The binder, a nanobody, covers a helical surface of a four helix bundle protein from the PVC group, where hydrophobic side chains lie among charged ones. Every structure and every effect on binding described here comes from a computational prediction, and none is measured.

Target sequence: MNTFEDLECYMLARKLRKEVSLFCKTLPREEEYRLKDQIIRSSRSITANIAEGYGRHHHQENIQFCRTARGSLTETLEHLNVALDEEYLTAEVYGTLRVLLEDAWKVLNGYISYLKRCAANGVPDN

Starting nanobody: EVQLLESGGGEVQPGGSLRLSCAASGFSVRYDDLSWYRQAPGKQREWVSYIFLNGVTKYAESVKGRFTISRDNAKNTLYLQMSSLRAEDTAVYYCAKAISLLLPADKEENMGVWGQGTLVTVKP

The predicted pose of the binder on its target:
């Protein structure tokens, strides 16, 4: 079945989510209900919103969910900045995750642009 | 299914060159940390080189200056260009995909997927 799982923006966001989950296992116990909770929620929100938007009947609704996913991407970046500042990440690992996140951002923007064209050009809703 | 398939091994004279290829399927080489390892007869498998997602490369001291790791994202393929080959470079060469971007790629235990290997023989 071809689903949202085949979207490049979803695949990159899913990979980011998996790496964040692994990173969170290394966080100290005092962060469990602070940074850990925040970054797990934001990173999971990215993929959840892409999937929900895909399941919507109207392109305009899909776009709105994708914009929410984009906001969760930048929120996840901010949580990674906190992790770097608190020295939970090395600069090297942070840089690698940032490249992945930035590429997910670019691909998601491309998908949003595609959806806007579909809506403007009268491509049928699902 | 994630798979890695090495090719390009063969026999070569000392001082010669070979290029090894590692064709990947089931994932994109652009978004992972990838390594080359080698195992000489009767020895433990040792790290040779890796390339980070951001393009930074690292090499074992024994191959530094002689080997170059690279990737072609369009062909989804990792390469190892070997030059100035020596008898001690004789080994089965493996490509490997790290379990996580967070883990050092020069540690065998951090590799999650391995190819079957390709034999490089440098004649005495």
């Amino acid at each position: 079945m071809n689903t949202f799982e085949d979207l490049e923006c979803y695949m990159l966001a899913r990979k980011l989510r998996k790496e964040v989950s692994l990173f969170c296992k290394t966080l100290p116990r005092e962060e469990e209900y602070r940074l850990k909770d925040q970054i797990i929620r934001s990173s999971r929100s990215i993929t959840a919103n892409i999937a929900e938007g895909y399941g919507r009947h109207h392109h305009q609704e899909n776009i709105q969910f994708c914009r929410t996913a984009r906001g969760s991407l930048t929120e996840t970046l901010e949580h990674l900045n906190v992790a770097l500042d608190e020295e939970y990440l090395t600069a090297e690992v942070y840089g690698t995750l940032r490249v992945l996140l930035e590429d997910a951002w670019k691909v998601l923007n491309g998908y949003i642009s595609y959806l806007k064209r579909c809506a403007a050009n009268g491509v049928p809703d699902n | 299914e994630v798979q890695l398939l090495e090719s390009g091994g063969g026999e070569v004279q000392p001082g010669g060159s070979l290029r090894l290829s590692c064709a990947a399927s089931g994932f994109s080489v652009r978004y992972d940390d990838l390594s080359w390892y080698r195992q000489a007869p009767g020895k433990q498998r040792e790290w040779v080189s890796y390339i980070f997602l951001n393009g930074v490369t690292k090499y074992a001291e024994s191959v530094k200056g002689r080997f170059t790791i690279s990737r072609d994202n369009a062909k989804n393929t990792l390469y190892l260009q070997m030059s100035s080959l020596r008898a001690e470079d004789t080994a089965v060469y493996y490509c490997a995909k790290a379990i996580s971007l967070l883990l050092p790629a020069d540690k065998e235990e951090n590799m999650g997927v391995w190819g079957q290997g390709t034999l490089v023989t440098v004649k005495p």

Residues are numbered sequentially along each chain, without an antibody numbering scheme. All substitutions are in the binder. Each variant is built on and compared with the reference, the best design up to that point.

## Variant 1: Leu102Val

Leu102 in CDR3 rests against target Leu22, Phe23 and Leu97. With valine, predicted affinity rises, and the variant becomes the reference. Val102 keeps those partners and adds target Val93, while binder Leu101 reaches target Leu97. A side chain that branches near the backbone may fit this hydrophobic patch more closely.

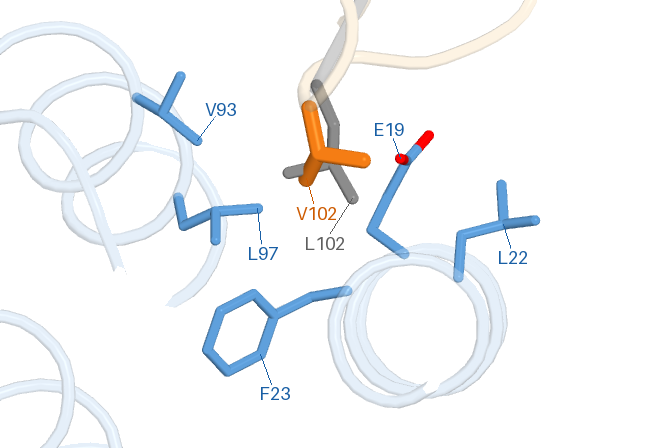
Leu102Val, with the old side chain gray, the new one orange, and target residues including Leu22, Phe23, Val93 and Leu97 blue. Each close-up shows one of several predicted models, with close polar atoms joined by dashes; a bond that most other predictions lack is treated as absent in the text.

## Variant 2: Val102Ile

Isoleucine adds a carbon to Val102, which contacts target Leu22, Phe23, Val93 and Leu97. Predicted affinity is essentially unchanged, and valine stays. Isoleucine meets the same residues, suggesting that either β-branched hydrocarbon suits the patch.

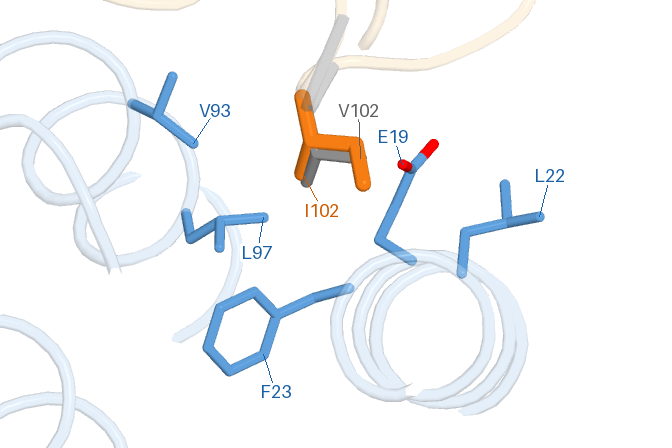
Val102Ile beside target Leu22, Phe23, Val93 and Leu97.

## Variant 3: Leu53Tyr

Leu53 in CDR2 lies against target Thr96 and Val99. The tyrosine variant is a far poorer predicted binder and is dropped. Tyr53 adds contact with target Leu100 and a hydrogen bond to target Asp103, but binder Tyr31 loses its hold on that aspartate and bonds to target Glu8. Binder Leu101 also leaves target Leu97. The larger ring probably gains its contacts at the expense of Tyr31.

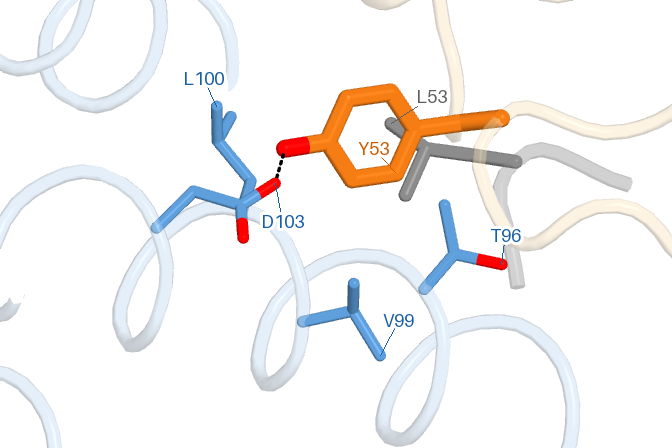
Leu53Tyr with target Thr96, Val99, Leu100 and Asp103.

## Variant 4: Asp32Glu

Asp32 in CDR1 forms a salt bridge with target Lys15. The modelled interface improves with glutamate, which is carried forward. The bridge persists, and binder Asn54 gains contact with target Thr96. The extra methylene may let the charges pair with less strain.

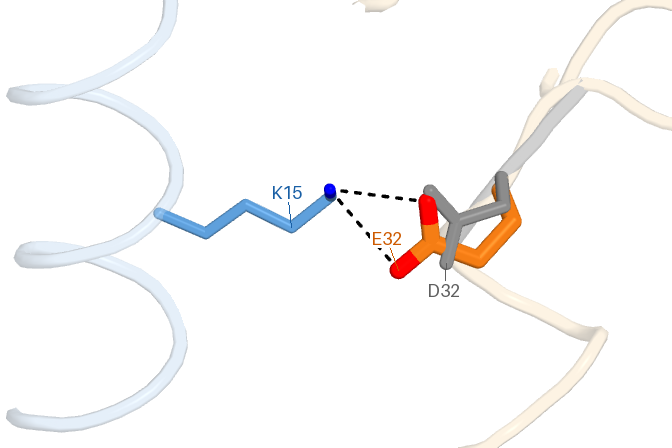
Asp32Glu opposite target Lys15.

## Variant 5: Val102His

Histidine replaces Val102 among target Leu22, Phe23, Val93 and Leu97. Predicted affinity falls sharply, so the reference stands. His102 trades target Val93 and Leu97 for Thr26. Binder Tyr31 loses packing against target Lys15, and target Glu19 loses its hydrogen bond to binder Ser100 and lies near the like-charged Glu32 of CDR1. A polar ring seems to fit poorly and unsettle the surrounding interface.

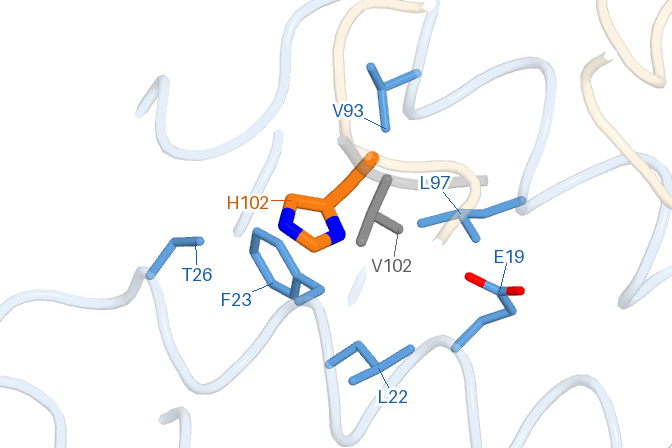
Val102His with target Leu22, Phe23, Thr26, Val93 and Leu97.

## Variant 6: Asp33Asn + Phe52Leu

Asp33 in CDR1 only grazes target Thr96, and Phe52 in CDR2 leans on target Glu92. By the model, this variant is more likely to bind, and both substitutions are kept. The new residues make the same contacts as the old. Target Glu92 exchanges a salt bridge with binder Lys58 for a hydrogen bond with binder Tyr50, and binder Ser100 loses its bond to target Glu19. Removing a negative charge or trimming a ring could each help, but their effects cannot be separated.

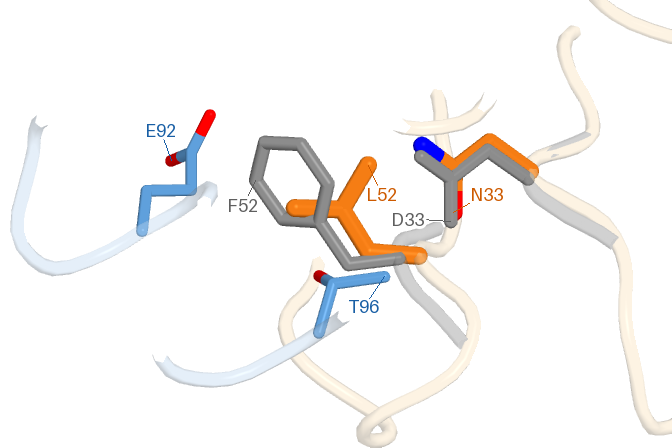
Asp33Asn + Phe52Leu near target Glu92 and Thr96.

## Variant 7: Ser100Val

Ser100 in CDR3 makes marginal contact with target Glu19 and Leu22. The modelled interface deteriorates with valine, and serine remains. Val100 settles against target Leu22, while binder Val102 gains a backbone hydrogen bond to target Glu19 but loses Leu22 and Phe23. The added bulk appears to pull Val102 partly off its patch.

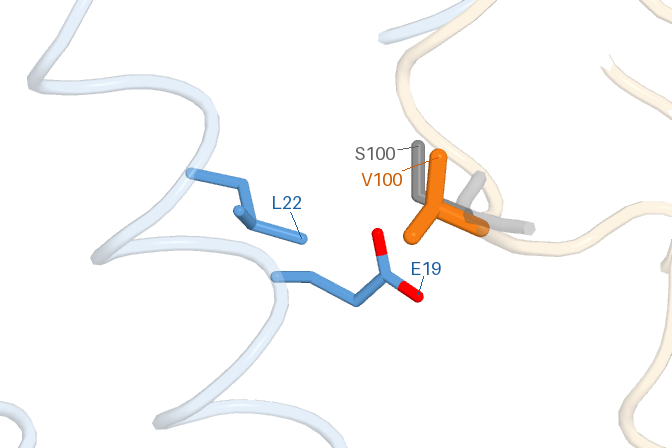
Ser100Val beside target Glu19 and Leu22.

## Variant 8: Val56Thr

Val56 in CDR2 just brushes target Glu92. Threonine gives a comparable predicted binder and is not adopted. It has no persistent target contact, which may explain why the added hydroxyl matters little.

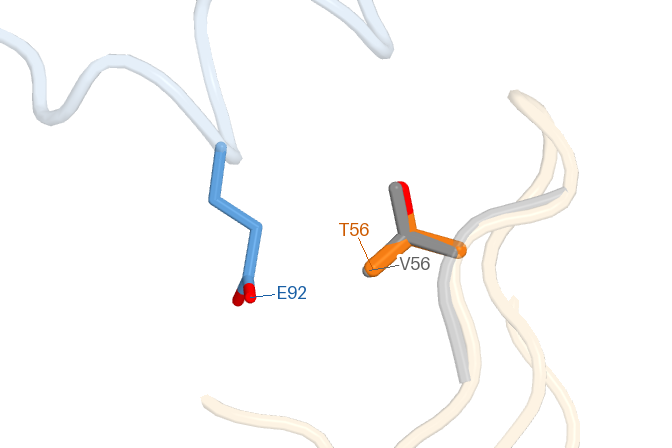
Val56Thr near target Glu92.

## Variant 9: Leu53Asp + Ser100Phe

Binder Leu53 covers target Thr96 and Val99, while binder Ser100 skims target Glu19 and Leu22. The model rates this variant much less likely to bind, and it is discarded. No reliable binding position is predicted, so new contacts cannot be assigned. Either a charge in a nonpolar contact or a crowding ring in CDR3 could be responsible.

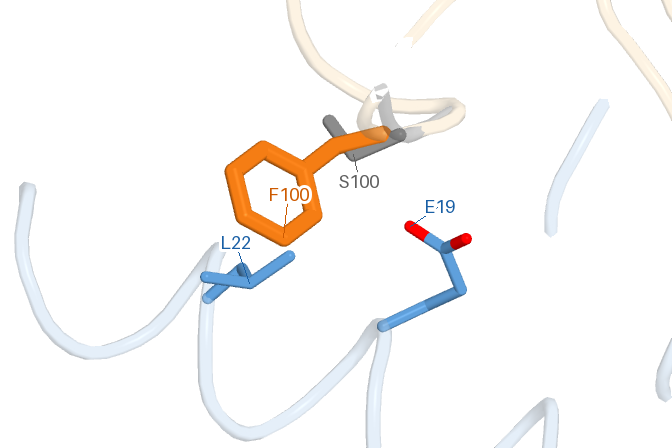
Ser100Phe near target Glu19 and Leu22, with the variant overlaid on the reference pose.

## Variant 10: Leu101Ile + Val102Asn

In CDR3, Leu101 spans target Lys15, Glu19, Thr96 and Leu97, with its backbone bonded to Glu19, and Val102 occupies the hydrophobic patch. Predicted affinity drops steeply, and neither substitution is kept. Ile101 loses target Lys15. Asn102 hydrogen-bonds to the backbone of target Glu19 but gives up Leu22 and Leu97. Binder Tyr31 and Asn54 also lose packing. A polar amide on the patch is a plausible cause, although isoleucine may contribute.

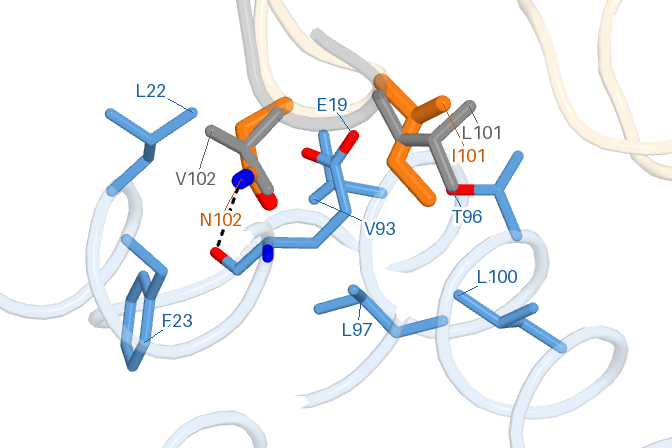
Leu101Ile + Val102Asn with target Glu19, Leu22, Phe23, Val93, Thr96 and Leu97.

## Variant 11: Asn54Ser + Ile99Lys

Asn54 in CDR2 sits against target Gly95, Thr96 and Val99, whereas Ile99 in CDR3 has no lasting target contact. The pair gives a better predicted binder and becomes the reference. Ser54 meets the same residues only lightly, Lys99 finds no stable partner, and binder Leu53 loses target Thr96. These contacts do not explain the gain.

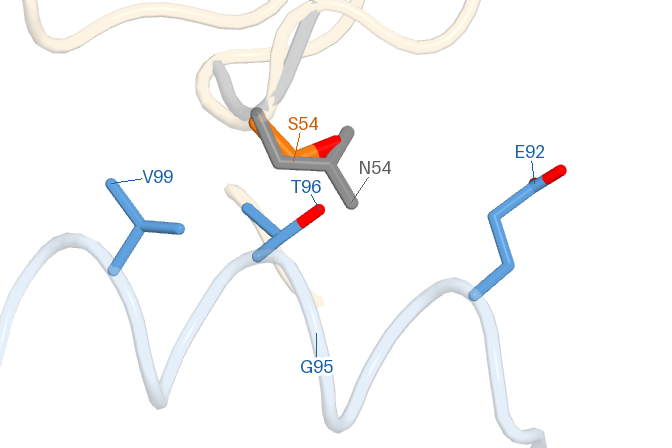
Asn54Ser beside target Gly95, Thr96 and Val99.

## Variant 12: Val102Trp

Tryptophan takes the place of Val102 against target Leu22, Phe23, Val93 and Leu97. The modelled interface deteriorates severely, and valine is retained. Trp102 contacts only target Phe23 and Thr26, apparently too large for the patch and shifted much as histidine is.

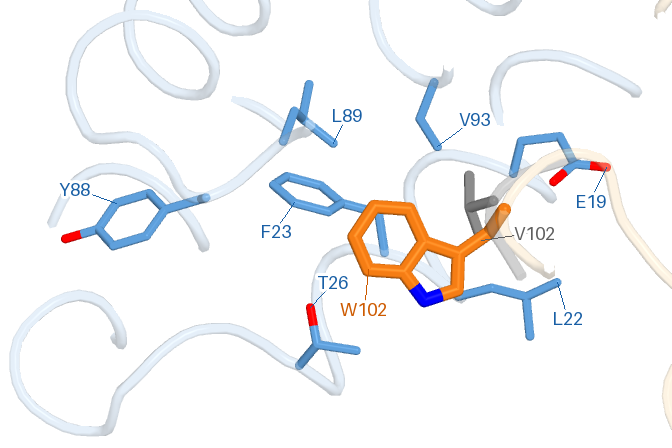
Val102Trp with target Leu22, Phe23, Thr26 and Val93.

## Variant 13: Val102Ile

This substitution recurs in the updated reference, where Val102 still contacts target Leu22, Phe23, Val93 and Leu97. Predicted affinity again holds level, leaving the reference unchanged. Ile102 preserves every partner, consistent with room for an extra carbon.

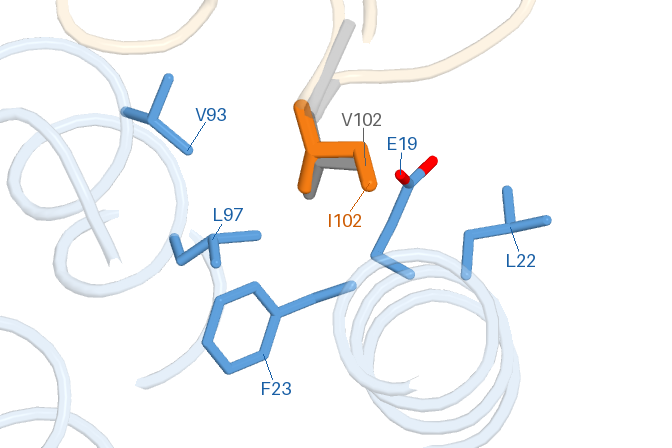
Val102Ile among target Leu22, Phe23, Val93 and Leu97.

## Variant 14: Pro104Ala

Pro104 in CDR3 makes no consistent contact with the target. By the model, the alanine variant is about as likely to bind, and proline stays. Ala104 is equally unengaged, and the loop seems not to need proline's rigidity.

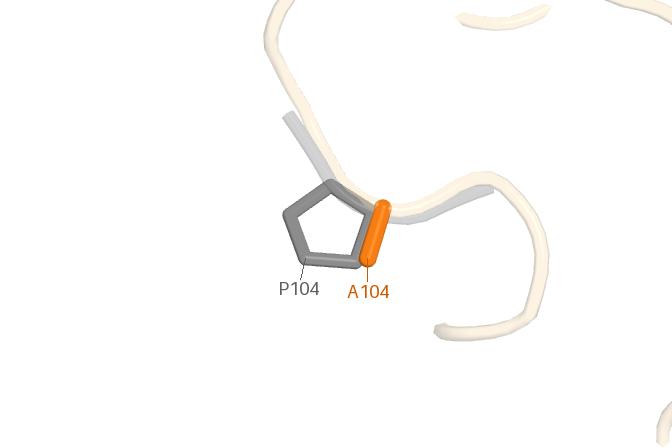
Pro104Ala, with no target residue close enough to draw.

## Variant 15: Ser28Thr + Asp106Ser

Neither Ser28 in CDR1 nor Asp106 in CDR3 has a regular partner on the target. The modelled interface is about as good as before, and the pair is not carried forward. The new residues also lack partners, so both positions probably lie outside the binding surface.

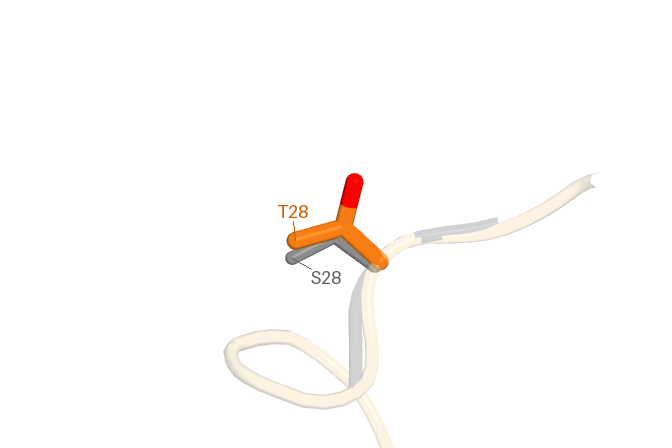
Ser28Thr, with no target residue within drawing range.

## Variant 16: Val56Lys + Leu101Gln

Binder Val56 is only just within reach of target Glu92, and binder Leu101 lies across target Lys15, Glu19, Thr96 and Leu97. Predicted affinity falls, and the reference is retained. Lys56 forms a salt bridge with target Glu92, and binder Gln101 and Ser100 gain hydrogen bonds to target Glu19. Gln101, however, loses target Lys15 and Leu97. The new polar bonds may not repay the lost nonpolar packing, though neither substitution is tested alone.

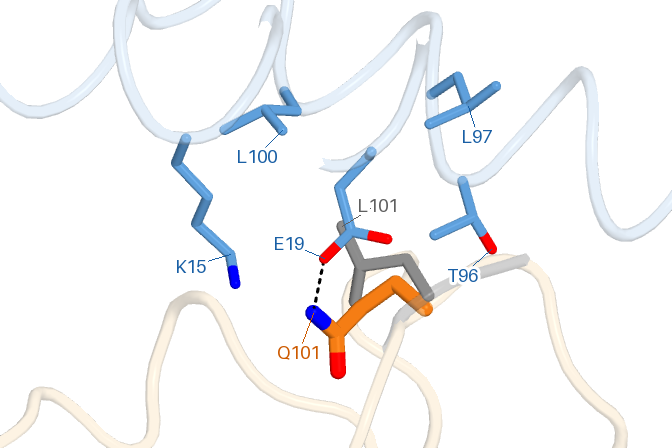
Leu101Gln with target Lys15, Glu19, Thr96 and Leu97.

## Variant 17: Tyr31Ser + Tyr50His

Tyr31 in CDR1 nestles among target Leu12, Lys15, Leu100 and Asp103, hydrogen-bonding to Asp103 and, through its backbone, to Lys15. Tyr50 in CDR2 bonds to target Glu92. The result is a poorer predicted binder, which is set aside. Ser31 scarcely reaches target Leu12 and Lys15, and His50 has no stable target contact. Loss of either tyrosine's interactions could account for the decline.

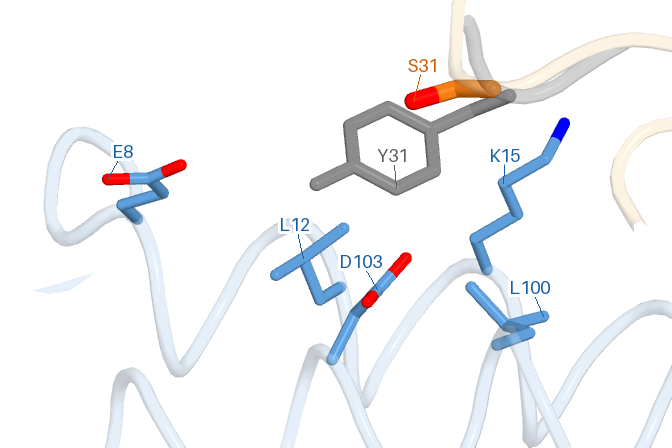
Tyr31Ser with target Leu12, Lys15, Leu100 and Asp103.

## Variant 18: Tyr31Ile + Ser54Val

Binder Tyr31 links target Leu12 and Lys15 with Leu100 and Asp103, while binder Ser54 lightly meets target Gly95, Thr96 and Val99. This variant is far less likely to bind, by the model, and is not kept. Ile31 retains only packing against target Leu12 and Lys15, while binder Val54 and Leu53 close onto target Thr96. Isoleucine's shorter reach and missing hydroxyl are a likely cost, but Val54 may share responsibility.

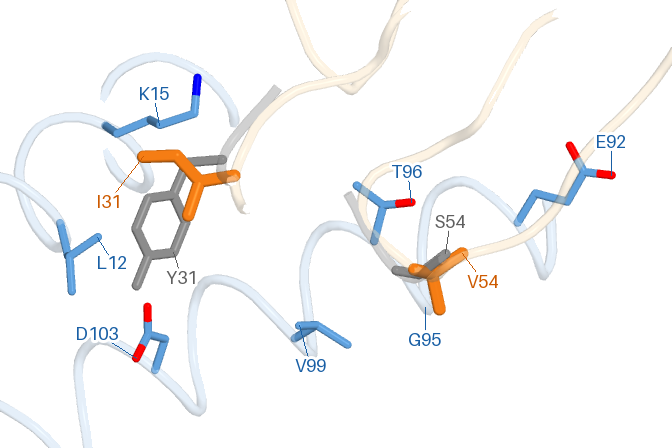
Tyr31Ile + Ser54Val with target Leu12, Lys15, Thr96, Val99 and Asp103.

## The resulting design and the target's preferences

The best design overall is variant 11, which carries Asp32Glu + Asp33Asn + Phe52Leu + Asn54Ser + Ile99Lys + Leu102Val. It is a far better predicted binder than the start, and its interface is modelled with confidence.

Final nanobody: EVQLLESGGGEVQPGGSLRLSCAASGFSVRYENLSWYRQAPGKQREWVSYILLSGVTKYAESVKGRFTISRDNAKNTLYLQMSSLRAEDTAVYYCAKAKSLVLPADKEENMGVWGQGTLVTVKP

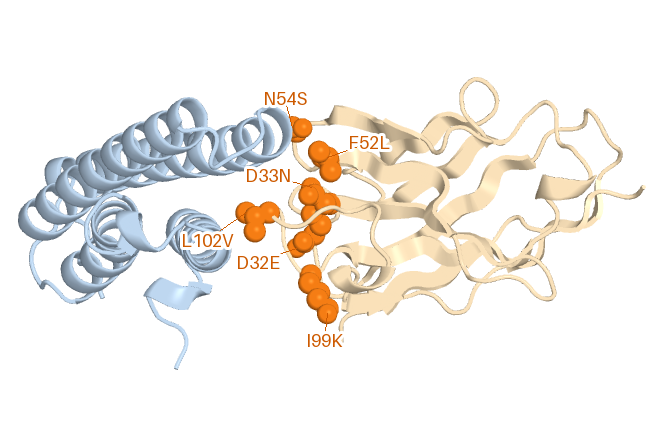
The whole final complex, with the target pale blue, the binder pale orange and side chains that differ from the start as orange spheres.

The predictions favor a compact, β-branched hydrocarbon, valine or isoleucine, at binder position 102, against target Leu22, Phe23, Val93 and Leu97. Beside it they favor a small residue at 100 and leucine at 101, whose backbone bonds to target Glu19. In CDR1, glutamate is preferred to aspartate at 32, opposite target Lys15, while Arg30 pairs with target Asp103 and Tyr31 supplies both packing and hydrogen bonds. In CDR2, Leu53 covers target Val99 and Leu100, and binder Tyr50 and Leu52 meet target Glu92. Support for binder Tyr31, Tyr50, Leu52 and Leu101 comes only from paired substitutions, and Arg30 is never varied.

The predictions disfavor rings at binder position 102, tyrosine at 53 and added bulk at 100, and less certainly polar side chains at 53, 101 and 102. New contacts seem to offer little when they displace Tyr31 or Val102, whereas modest substitutions at peripheral positions 28, 56, 104 and 106 leave predicted affinity about the same.